Editing a nanobody against a thioredoxin family protein

The target is a thioredoxin family protein from a Candidatus Lokiarchaeota archaeon, possibly one domain of it.

Target sequence: MVLILIKDDPENICAKCCKTIQVIDRMMEEIAEFKDKVEIIYKDTSSKENNGKYRNLERPVVIINDGVFSEGHVPIIKKLSRELFTILKKS

Starting nanobody, numbered sequentially along the chain: QVQLQESGGGLVQAGGSLRLSCAASGNIGIIMAMGWYRQAPGKERELVASITFVGRTYYADSVKGRFTISRDNAKNTVYLQMNSLKPEDTAVYYCAAALEGSTSLRYLGEDEYDYWGQGTQVTVSS

Backbone model:
């Protein structure tokens, strides 16, 4: 499971969060091996995940199976996909 | 904290067209998915069309080729262009929005939409 924590401030739209949604969507479309094996979940500012143990991290936050992969920037898809392949091979 | 306002409904003859709009307002930033549902008298509410933040669309089989969903992310507004209308399209049309979820799903279940408009009547006469 990949959990994406985004900032949904109506006065200050998070451009990095919007870009993150776009690049992750493209990754999921282009990498057939992730279909039906990788679940992507987006959580907004009001969510318990955003207001709990990850509340002090800089958005966007990318979390893979309860581990923080990145924060505060658009994830580098080459690195993200490599990590996901590693995880899928261990399952 | 999110309000959805539908507009564009009305009475139209079979074969005609209507364009529905739904504007989201309130404390919103990014809306993961928006959709249109409809409910005819005595029937269960059904999904008509949906669109995700990245522009992925889904259509019910009964409206494919006749209806087109689109969205303007800058205005937080979703549109439903309804062409070649039939009397069977007569229903109350509801706008729905989901702020959370997955954009990898082609179809979101009705219970994954957290916000709903009050509905707009579309009546298609023969």
């Amino acid at each position: 499971m990949v959990l994406i924590l985004i900032k949904d401030d109506p006065e200050n739209i998070c451009a990095k969060c919007c870009k993150t949604i776009q690049v992750i969507d493209r990754m999921m479309e282009e990498i057939a091996e992730f279909k039906d094996k990788v679940e992507i979940i987006y959580k907004d500012t009001s969510s318990k995940e955003n207001n709990g143990k990850y509340r002090n991290l800089e958005r966007p936050v990318v979390i893979i199976n309860d581990g923080v992969f990145s924060e505060g920037h658009v994830p580098i898809i080459k690195k993200l996909s490599r990590e996901l392949f590693t995880i899928l091979k261990k399952s | 904290q999110v309000q959805l306002q539908e507009s564009g409904g009305g009475l139209v003859q079979a074969g005609g067209s209507l364009r529905l709009s739904c504007a989201a307002s309130g404390n919103i930033g990014i809306i993961m998915a928006m959709g249109w549902y409809r409910q005819a008298p005595g029937k269960e509410r059904e999904l008509v069309a949906s669109i995700t933040f990245v522009g992925r669309t889904y259509y019910a089989d009964s409206v494919k080729g006749r209806f087109t969903i689109s969205r303007d992310n800058a205005k937080n507004t979703v549109y439903l262009q309804m062409n070649s209308l039939k009397p069977e399209d007569t229903a109350v049309y509801y706008c729905a929005a989901a702020l959370e979820g997955s954009t990898s799903l082609r179809y979101l279940g009705e219970d994954e939409y957290d916000y709903w408009g009050q509905g707009t009547q579309v009546t298609v006469s023969s």

All structures and effects on binding described here were predicted by computation, and none was measured.

Design 1. Asn27Asp/Val54Tyr/Ser102Asp was computed to be unfavorable relative to the starting nanobody, the first parent. In the parent, Asn27 in CDR1 rested on target Pro10, Val54 in CDR2 touched target Ile21, Gln22 and Asp25, and Ser102 in CDR3 hydrogen-bonded to the backbone of target Ile40. The variant could not be placed reliably, but two added negative charges may have suited this acid-rich surface poorly.

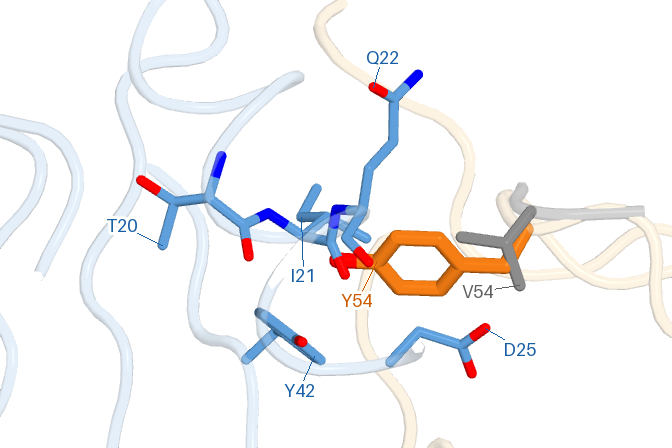
Val54Tyr laid onto the parent's pose near target Ile21, Gln22 and Asp25, with the old side chain gray, the new one orange and target residues blue. Here and below, any dashes link polar atoms that lie close in one sampled model; the text goes by what most predictions agree on, which may be fewer bonds.

Design 2. Ile30Leu/Leu99Gly/Glu100Tyr came out behind in the prediction. In CDR1, Ile30 had nestled against target Ile6, Cys18 and Ile21. In CDR3, Leu99 only grazed target Asp44, while Glu100 formed a salt bridge with target Lys43 and a hydrogen bond to the Asp44 backbone. The new pose was uncertain, but tyrosine cannot supply that charge pairing, a plausible cost.

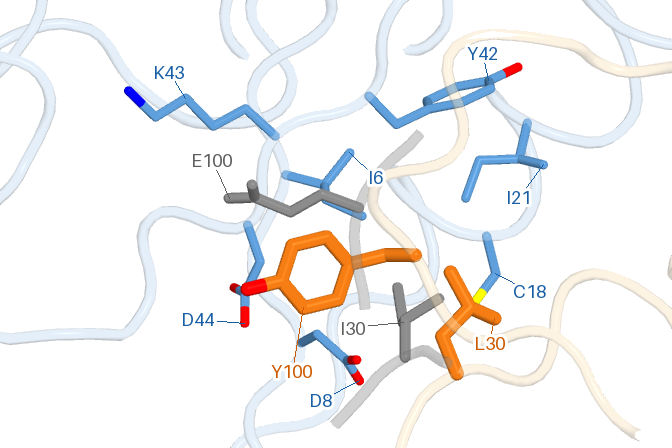
Ile30Leu and Glu100Tyr with target Ile6, Cys18, Ile21, Lys43 and Asp44.

Design 3. Ile30Leu/Met32Ile, both in CDR1, was predicted to be damaging. The parent's Ile30 and Met32 together covered target Ile6, Cys18, Ile21 and Tyr42. Both replacements kept the hydrophobic character, yet no dependable pose emerged, so the contacts leave this result unexplained.

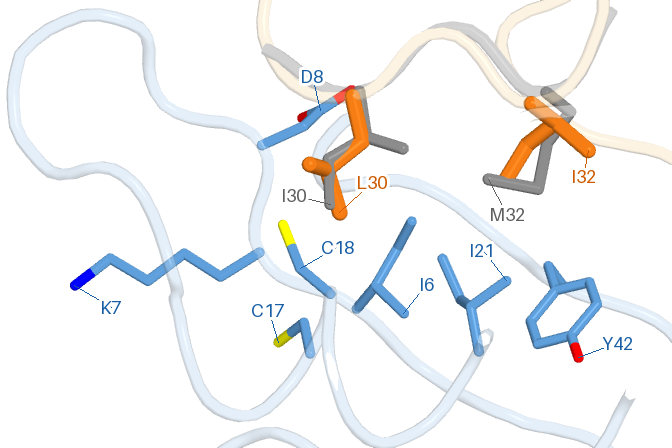
Ile30Leu and Met32Ile with target Ile6, Cys18, Ile21 and Tyr42.

Design 4. Gly29Leu/Ile30Leu/Thr103Asn came out far ahead in the prediction and became the parent. The pose shifted. Where Gly29 had hardly reached the target, Leu29 lay against target Cys18. Leu30 contacted target Pro10, Cys17 and Cys18 and made a backbone hydrogen bond to Lys7. In CDR3, Asn103 traded threonine's contact with target Tyr42 for hydrogen bonds to the Ile40 backbone. The binder's Gln1, Val2 and Ser25 also engaged target Pro10 and Glu11, apparently helping to offset losses that included the salt bridge from binder Arg56 to target Asp25. Ile30Leu had appeared in two unfavorable designs, so the gain seems to depend on the combination or on the other edits.

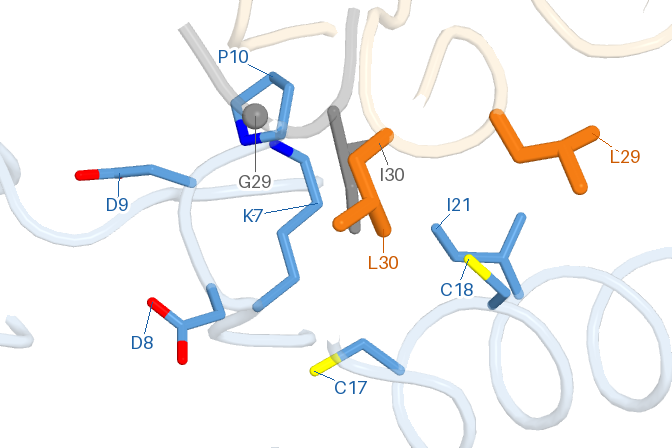
Gly29Leu and Ile30Leu with target Lys7, Pro10, Cys17 and Cys18.

Design 5. For Phe53Gly/Glu100Tyr/Gly101Tyr, the computed effect was strongly unfavorable, and the pose was unresolved. The edits removed the CDR2 ring that covered target Ile21 and Tyr42, along with the charge that paired with target Lys43. Gly101 in CDR3 had bonded backbone to backbone with target Tyr42, a close approach that may leave little room for a side chain.

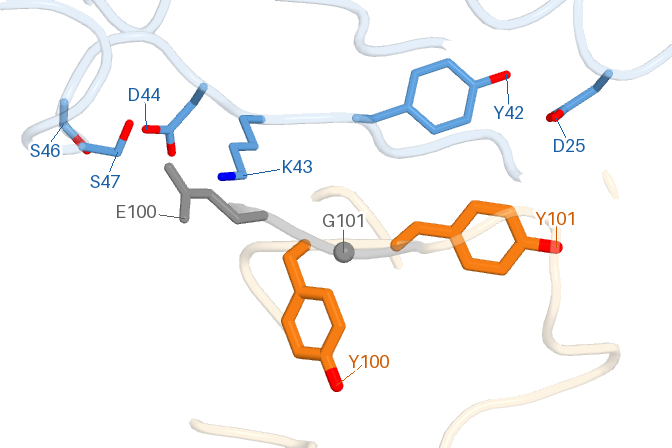
Glu100Tyr and Gly101Tyr with target Tyr42, Lys43 and Asp44.

Design 6. Leu29Met/Leu30Ser/Ser102Arg fell far behind in the prediction. The nanobody adopted a different pose, with Met29 on target Pro10 instead of Cys18 and Ser30 only brushing target Asp44. Arg102 leaned on target Ile41, whereas serine had hydrogen-bonded to Glu39 and the Ile40 backbone. Losing Leu30's hydrophobic contacts may have helped unseat CDR1.

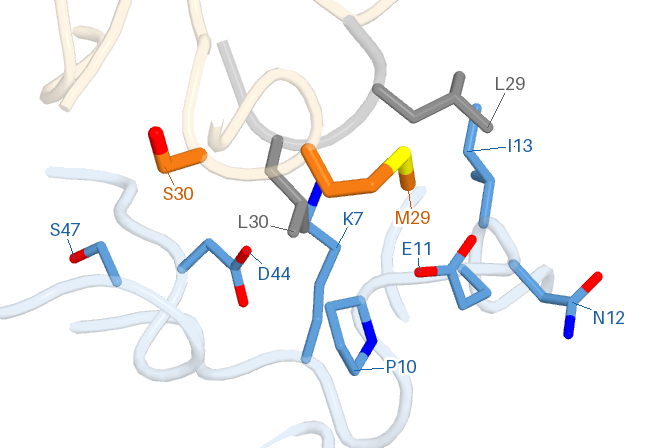
Leu29Met and Leu30Ser near target Pro10 and Asp44, with the parent laid onto the new pose.

Design 7. Val54Lys/Glu100Gln/Asn103Arg was predicted to be severely damaging. Lysine might in principle have paired with target Asp25, which Val54 touched, but no trustworthy pose supported this. Glutamine gave up the charge facing target Lys43, and the long arginine may have disturbed the backbone pairing with target Ile40.

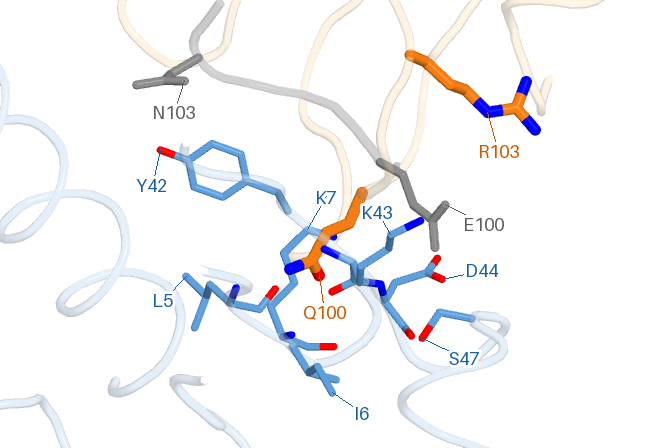
Glu100Gln and Asn103Arg laid onto the parent's pose near target Tyr42, Lys43 and Asp44.

Design 8. The prediction put Gly101Trp/Ser104Tyr far behind the parent. These small CDR3 residues had followed a target strand, Gly101 bonding to the Tyr42 backbone and Ser104 to Glu39. Two bulky rings could have kept the loop from lying so close, although the variant's placement was too uncertain to show it.

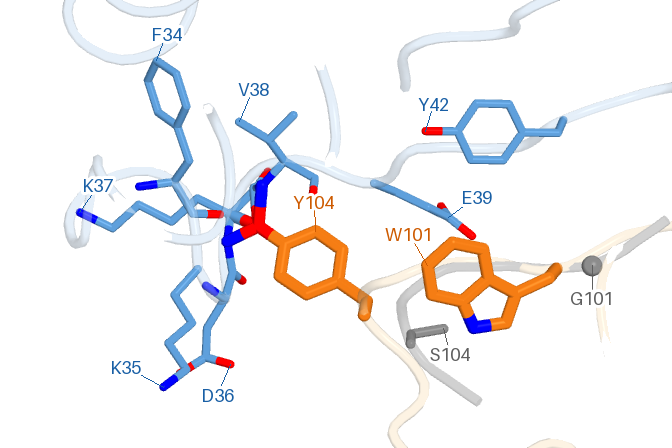
Gly101Trp and Ser104Tyr with target Val38, Glu39 and Tyr42.

Design 9. Leu99Trp/Gly101Leu/Ser104Asn was computed to be highly unfavorable. In the parent, Leu99 touched target Pro10 and Asp44 and made a backbone hydrogen bond to Lys7. Enlarging it, together with the residues facing target Tyr42 and Glu39, left no credible pose, again consistent with crowding along CDR3.

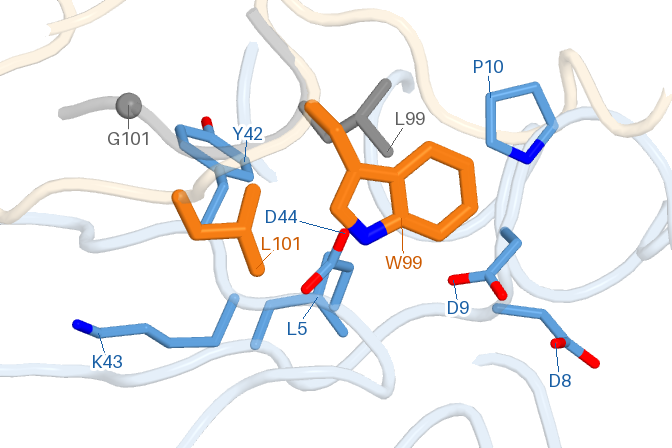
Leu99Trp and Gly101Leu laid onto the parent's pose near target Pro10, Tyr42 and Asp44.

Design 10. With Leu30Arg/Ser102Ile, the predicted damage was large and the binding geometry unclear. Arginine brought a charge to the position that had covered target Pro10, Cys17 and Cys18, while isoleucine removed the hydroxyl available to target Glu39. Either mismatch could have contributed.

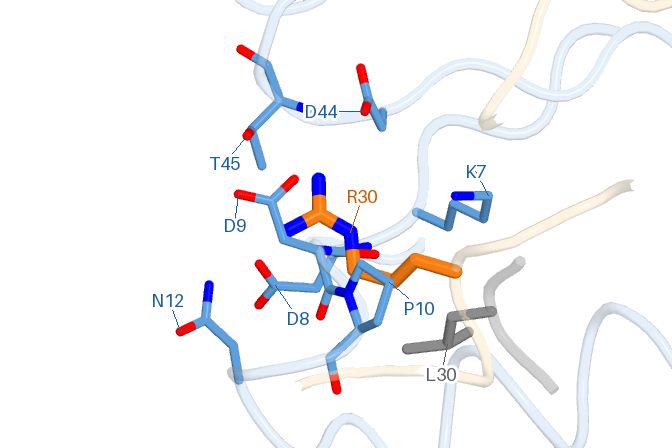
Leu30Arg laid onto the parent's pose near target Lys7, Asp8, Asp9 and Pro10.

Design 11. Leu30Asp/Ser102Tyr came out far behind in the prediction. The model could not settle on a pose. Aspartate is a poor substitute for leucine against target Pro10 and the cysteines, especially with target Asp8 and Asp9 nearby, and tyrosine may have been too large for serine's place beside target Glu39 and Ile40.

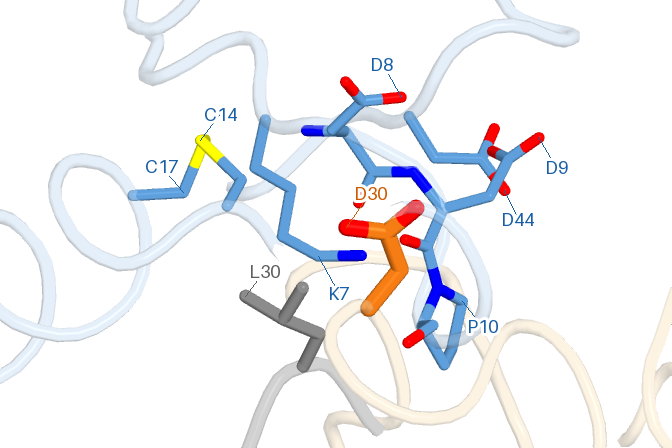
Leu30Asp laid onto the parent's pose near target Asp8, Asp9, Pro10 and Cys17.

Design 12. Leu30Trp/Ser102Asn/Asn103Tyr was computed to be very unfavorable, with no reliable placement. Tryptophan kept position 30 hydrophobic but may have overfilled the space by target Cys17 and Cys18. The other edits enlarged both residues that had bonded to the backbone of target Ile40, so the cause could not be isolated.

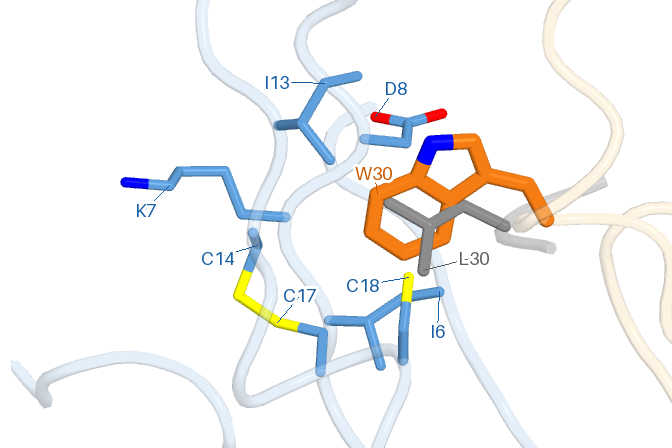
Leu30Trp with target Lys7, Cys14, Cys17 and Cys18.

Design 13. Val54Asn/Leu105Lys was predicted to be advantageous and became the parent. Valine had merely touched target Asp25, whereas asparagine, whose amide can donate to a carboxylate, added a hydrogen bond. The binder's Phe53 also gained contact with that aspartate. Position 105 in CDR3 had no lasting target contact before or after, making Asn54 the likelier contributor, though it was not tested alone.

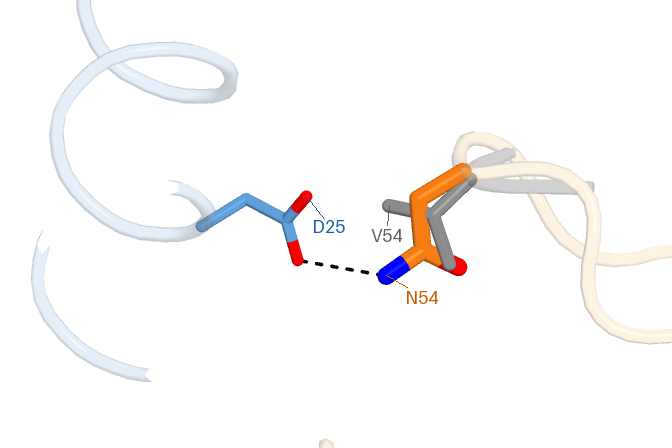
Val54Asn with target Asp25.

Design 14. Met32Ile/Ala33Leu/Gly109Ser came out ahead in the prediction and was carried forward as the parent. Ile32 touched target Lys7 and Tyr42 just as methionine had, while positions 33 in CDR1 and 109 in CDR3 made no persistent target contact. Binder Leu30 gained packing against target Lys7, and Ser102 exchanged its hydrogen bond to target Glu39 for simple contact. These small changes do not clearly explain the gain. Met32Ile had also been part of the unfavorable design 3, so context may matter.

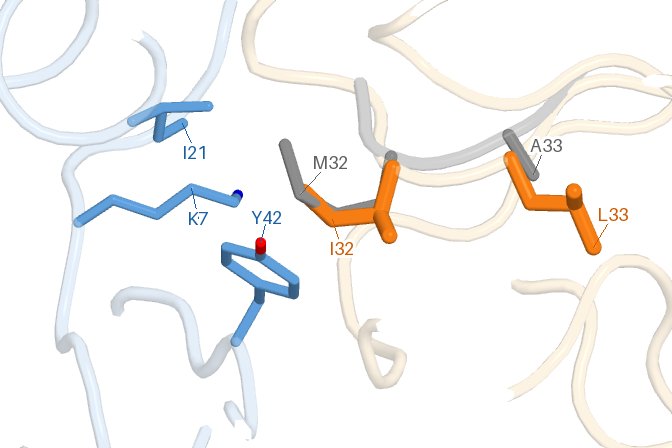
Met32Ile and Ala33Leu with target Lys7, Ile21 and Tyr42.

Design 15. Phe53Gly/Asn103Ser was computed to be unfavorable. Ser103 preserved asparagine's contacts with target Ile40, but Gly53 lost all of the ring's contacts with target Ile21, Asp25 and Tyr42, the more probable cause. Elsewhere, binder Ser25 lost its hydrogen bond to target Glu11, while Ser102 regained one to target Glu39.

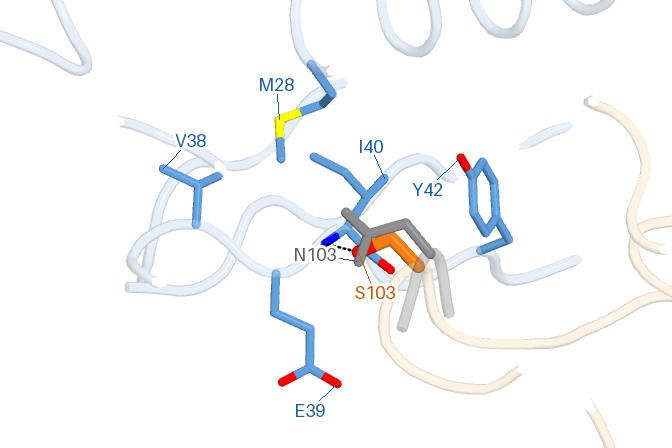
Asn103Ser with target Val38, Glu39 and Ile40.

Design 16. Leu30Asp/Asn54Gly/Ser104Tyr trailed the parent by a wide margin in the prediction. It again put an acid at a largely hydrophobic CDR1 contact, and it replaced the residues that hydrogen-bonded to target Asp25 and Glu39. With three sites changed and the pose in doubt, their separate costs remained unknown.

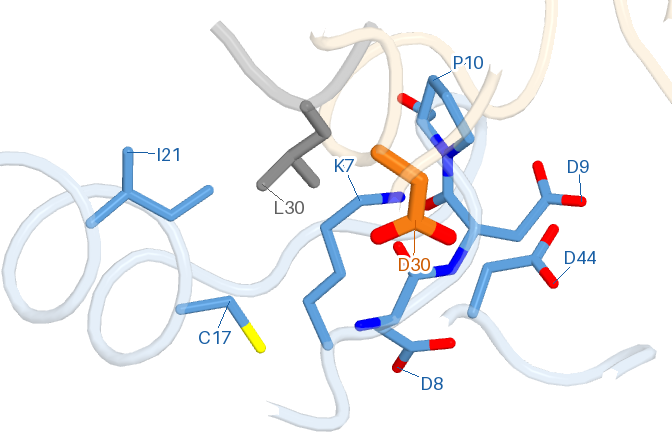
Leu30Asp laid onto the parent's pose near target Lys7, Pro10 and Cys17.

Design 17. Leu29Phe/Glu100Lys was predicted to be highly damaging and gave no convincing pose. Phenylalanine enlarged the side chain that had met target Cys18. Lysine could have relieved the like-charge contact between Glu100 and target Asp44, but it also replaced the salt bridge to target Lys43 with potential repulsion.

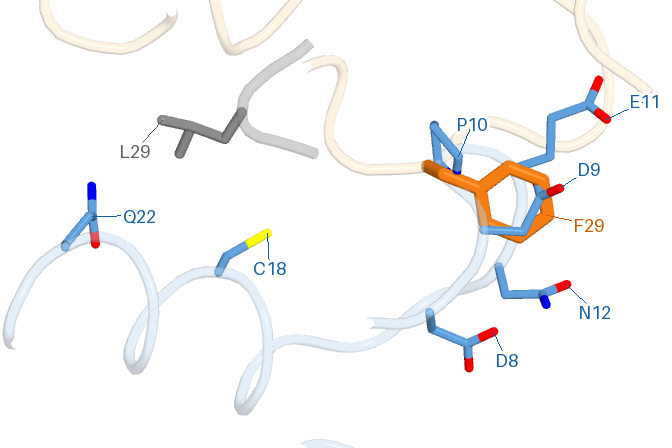
Leu29Phe laid onto the parent's pose near target Pro10, Cys18 and Gln22.

Design 18. For Leu29Gln/Phe53Trp/Asn54Glu, the computed outcome was strongly unfavorable. Gln29 still reached target Cys18, and Trp53 retained target Ile21 and Tyr42 but lost Asp25. Glu54 set a negative charge beside that aspartate in place of a hydrogen bond, the most evident chemical conflict. The bond from binder Ser25 to target Glu11 also disappeared.

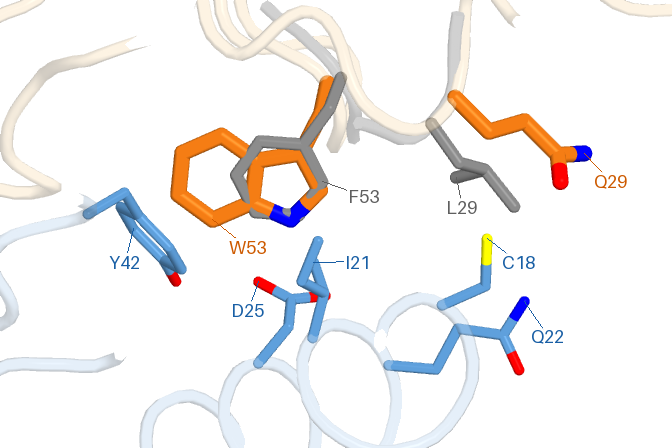
Leu29Gln and Phe53Trp with target Cys18, Ile21, Asp25 and Tyr42.

Design 19. Asn54Trp/Leu99Glu came out far behind in the prediction. The variant's position on the target was uncertain. Tryptophan replaced the compact partner of target Asp25 with a bulky ring, and glutamate introduced an acid where leucine had touched target Pro10 and Asp44, possibly causing repulsion.

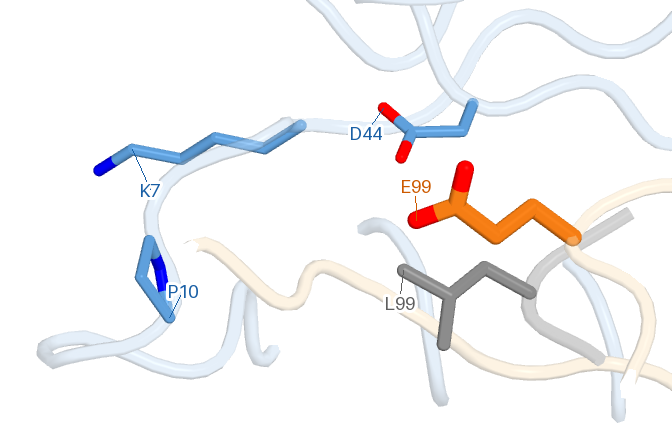
Leu99Glu with target Lys7, Pro10 and Asp44.

The best overall was design 14, which had a confidently modelled interface and was predicted to be far ahead of the start. It carried Gly29Leu/Ile30Leu/Met32Ile/Ala33Leu/Val54Asn/Thr103Asn/Leu105Lys/Gly109Ser.

Final sequence: QVQLQESGGGLVQAGGSLRLSCAASGNILLIILMGWYRQAPGKERELVASITFNGRTYYADSVKGRFTISRDNAKNTVYLQMNSLKPEDTAVYYCAAALEGSNSKRYLSEDEYDYWGQGTQVTVSS

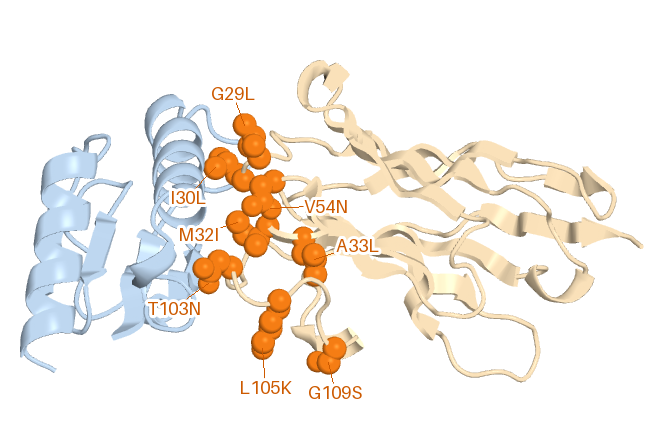
The final complex, with the target pale blue, the nanobody pale orange and side chains that differ from the start shown as orange spheres.

Because edits always came in groups, the preferences at single positions are inferences. The predictions favor leucines at binder positions 29 and 30 against target Cys18 and, for position 30, Lys7, Pro10 and Cys17. They favor an aromatic ring at 53 over target Ile21 and Tyr42, with a small, neutral hydrogen-bond donor at 54 for target Asp25. In CDR3 they favor Leu99 beside target Pro10, Glu100 paired with target Lys43, and Gly101 followed by compact polar residues at 102 to 104, which let the loop bond to the backbone of target Ile40 and Tyr42 and reach Glu39. They argue against charged, small polar or oversized residues at 30, glycine at 53, acids at 54 or 99, loss of the negative charge at 100, and bulky side chains from 101 to 104.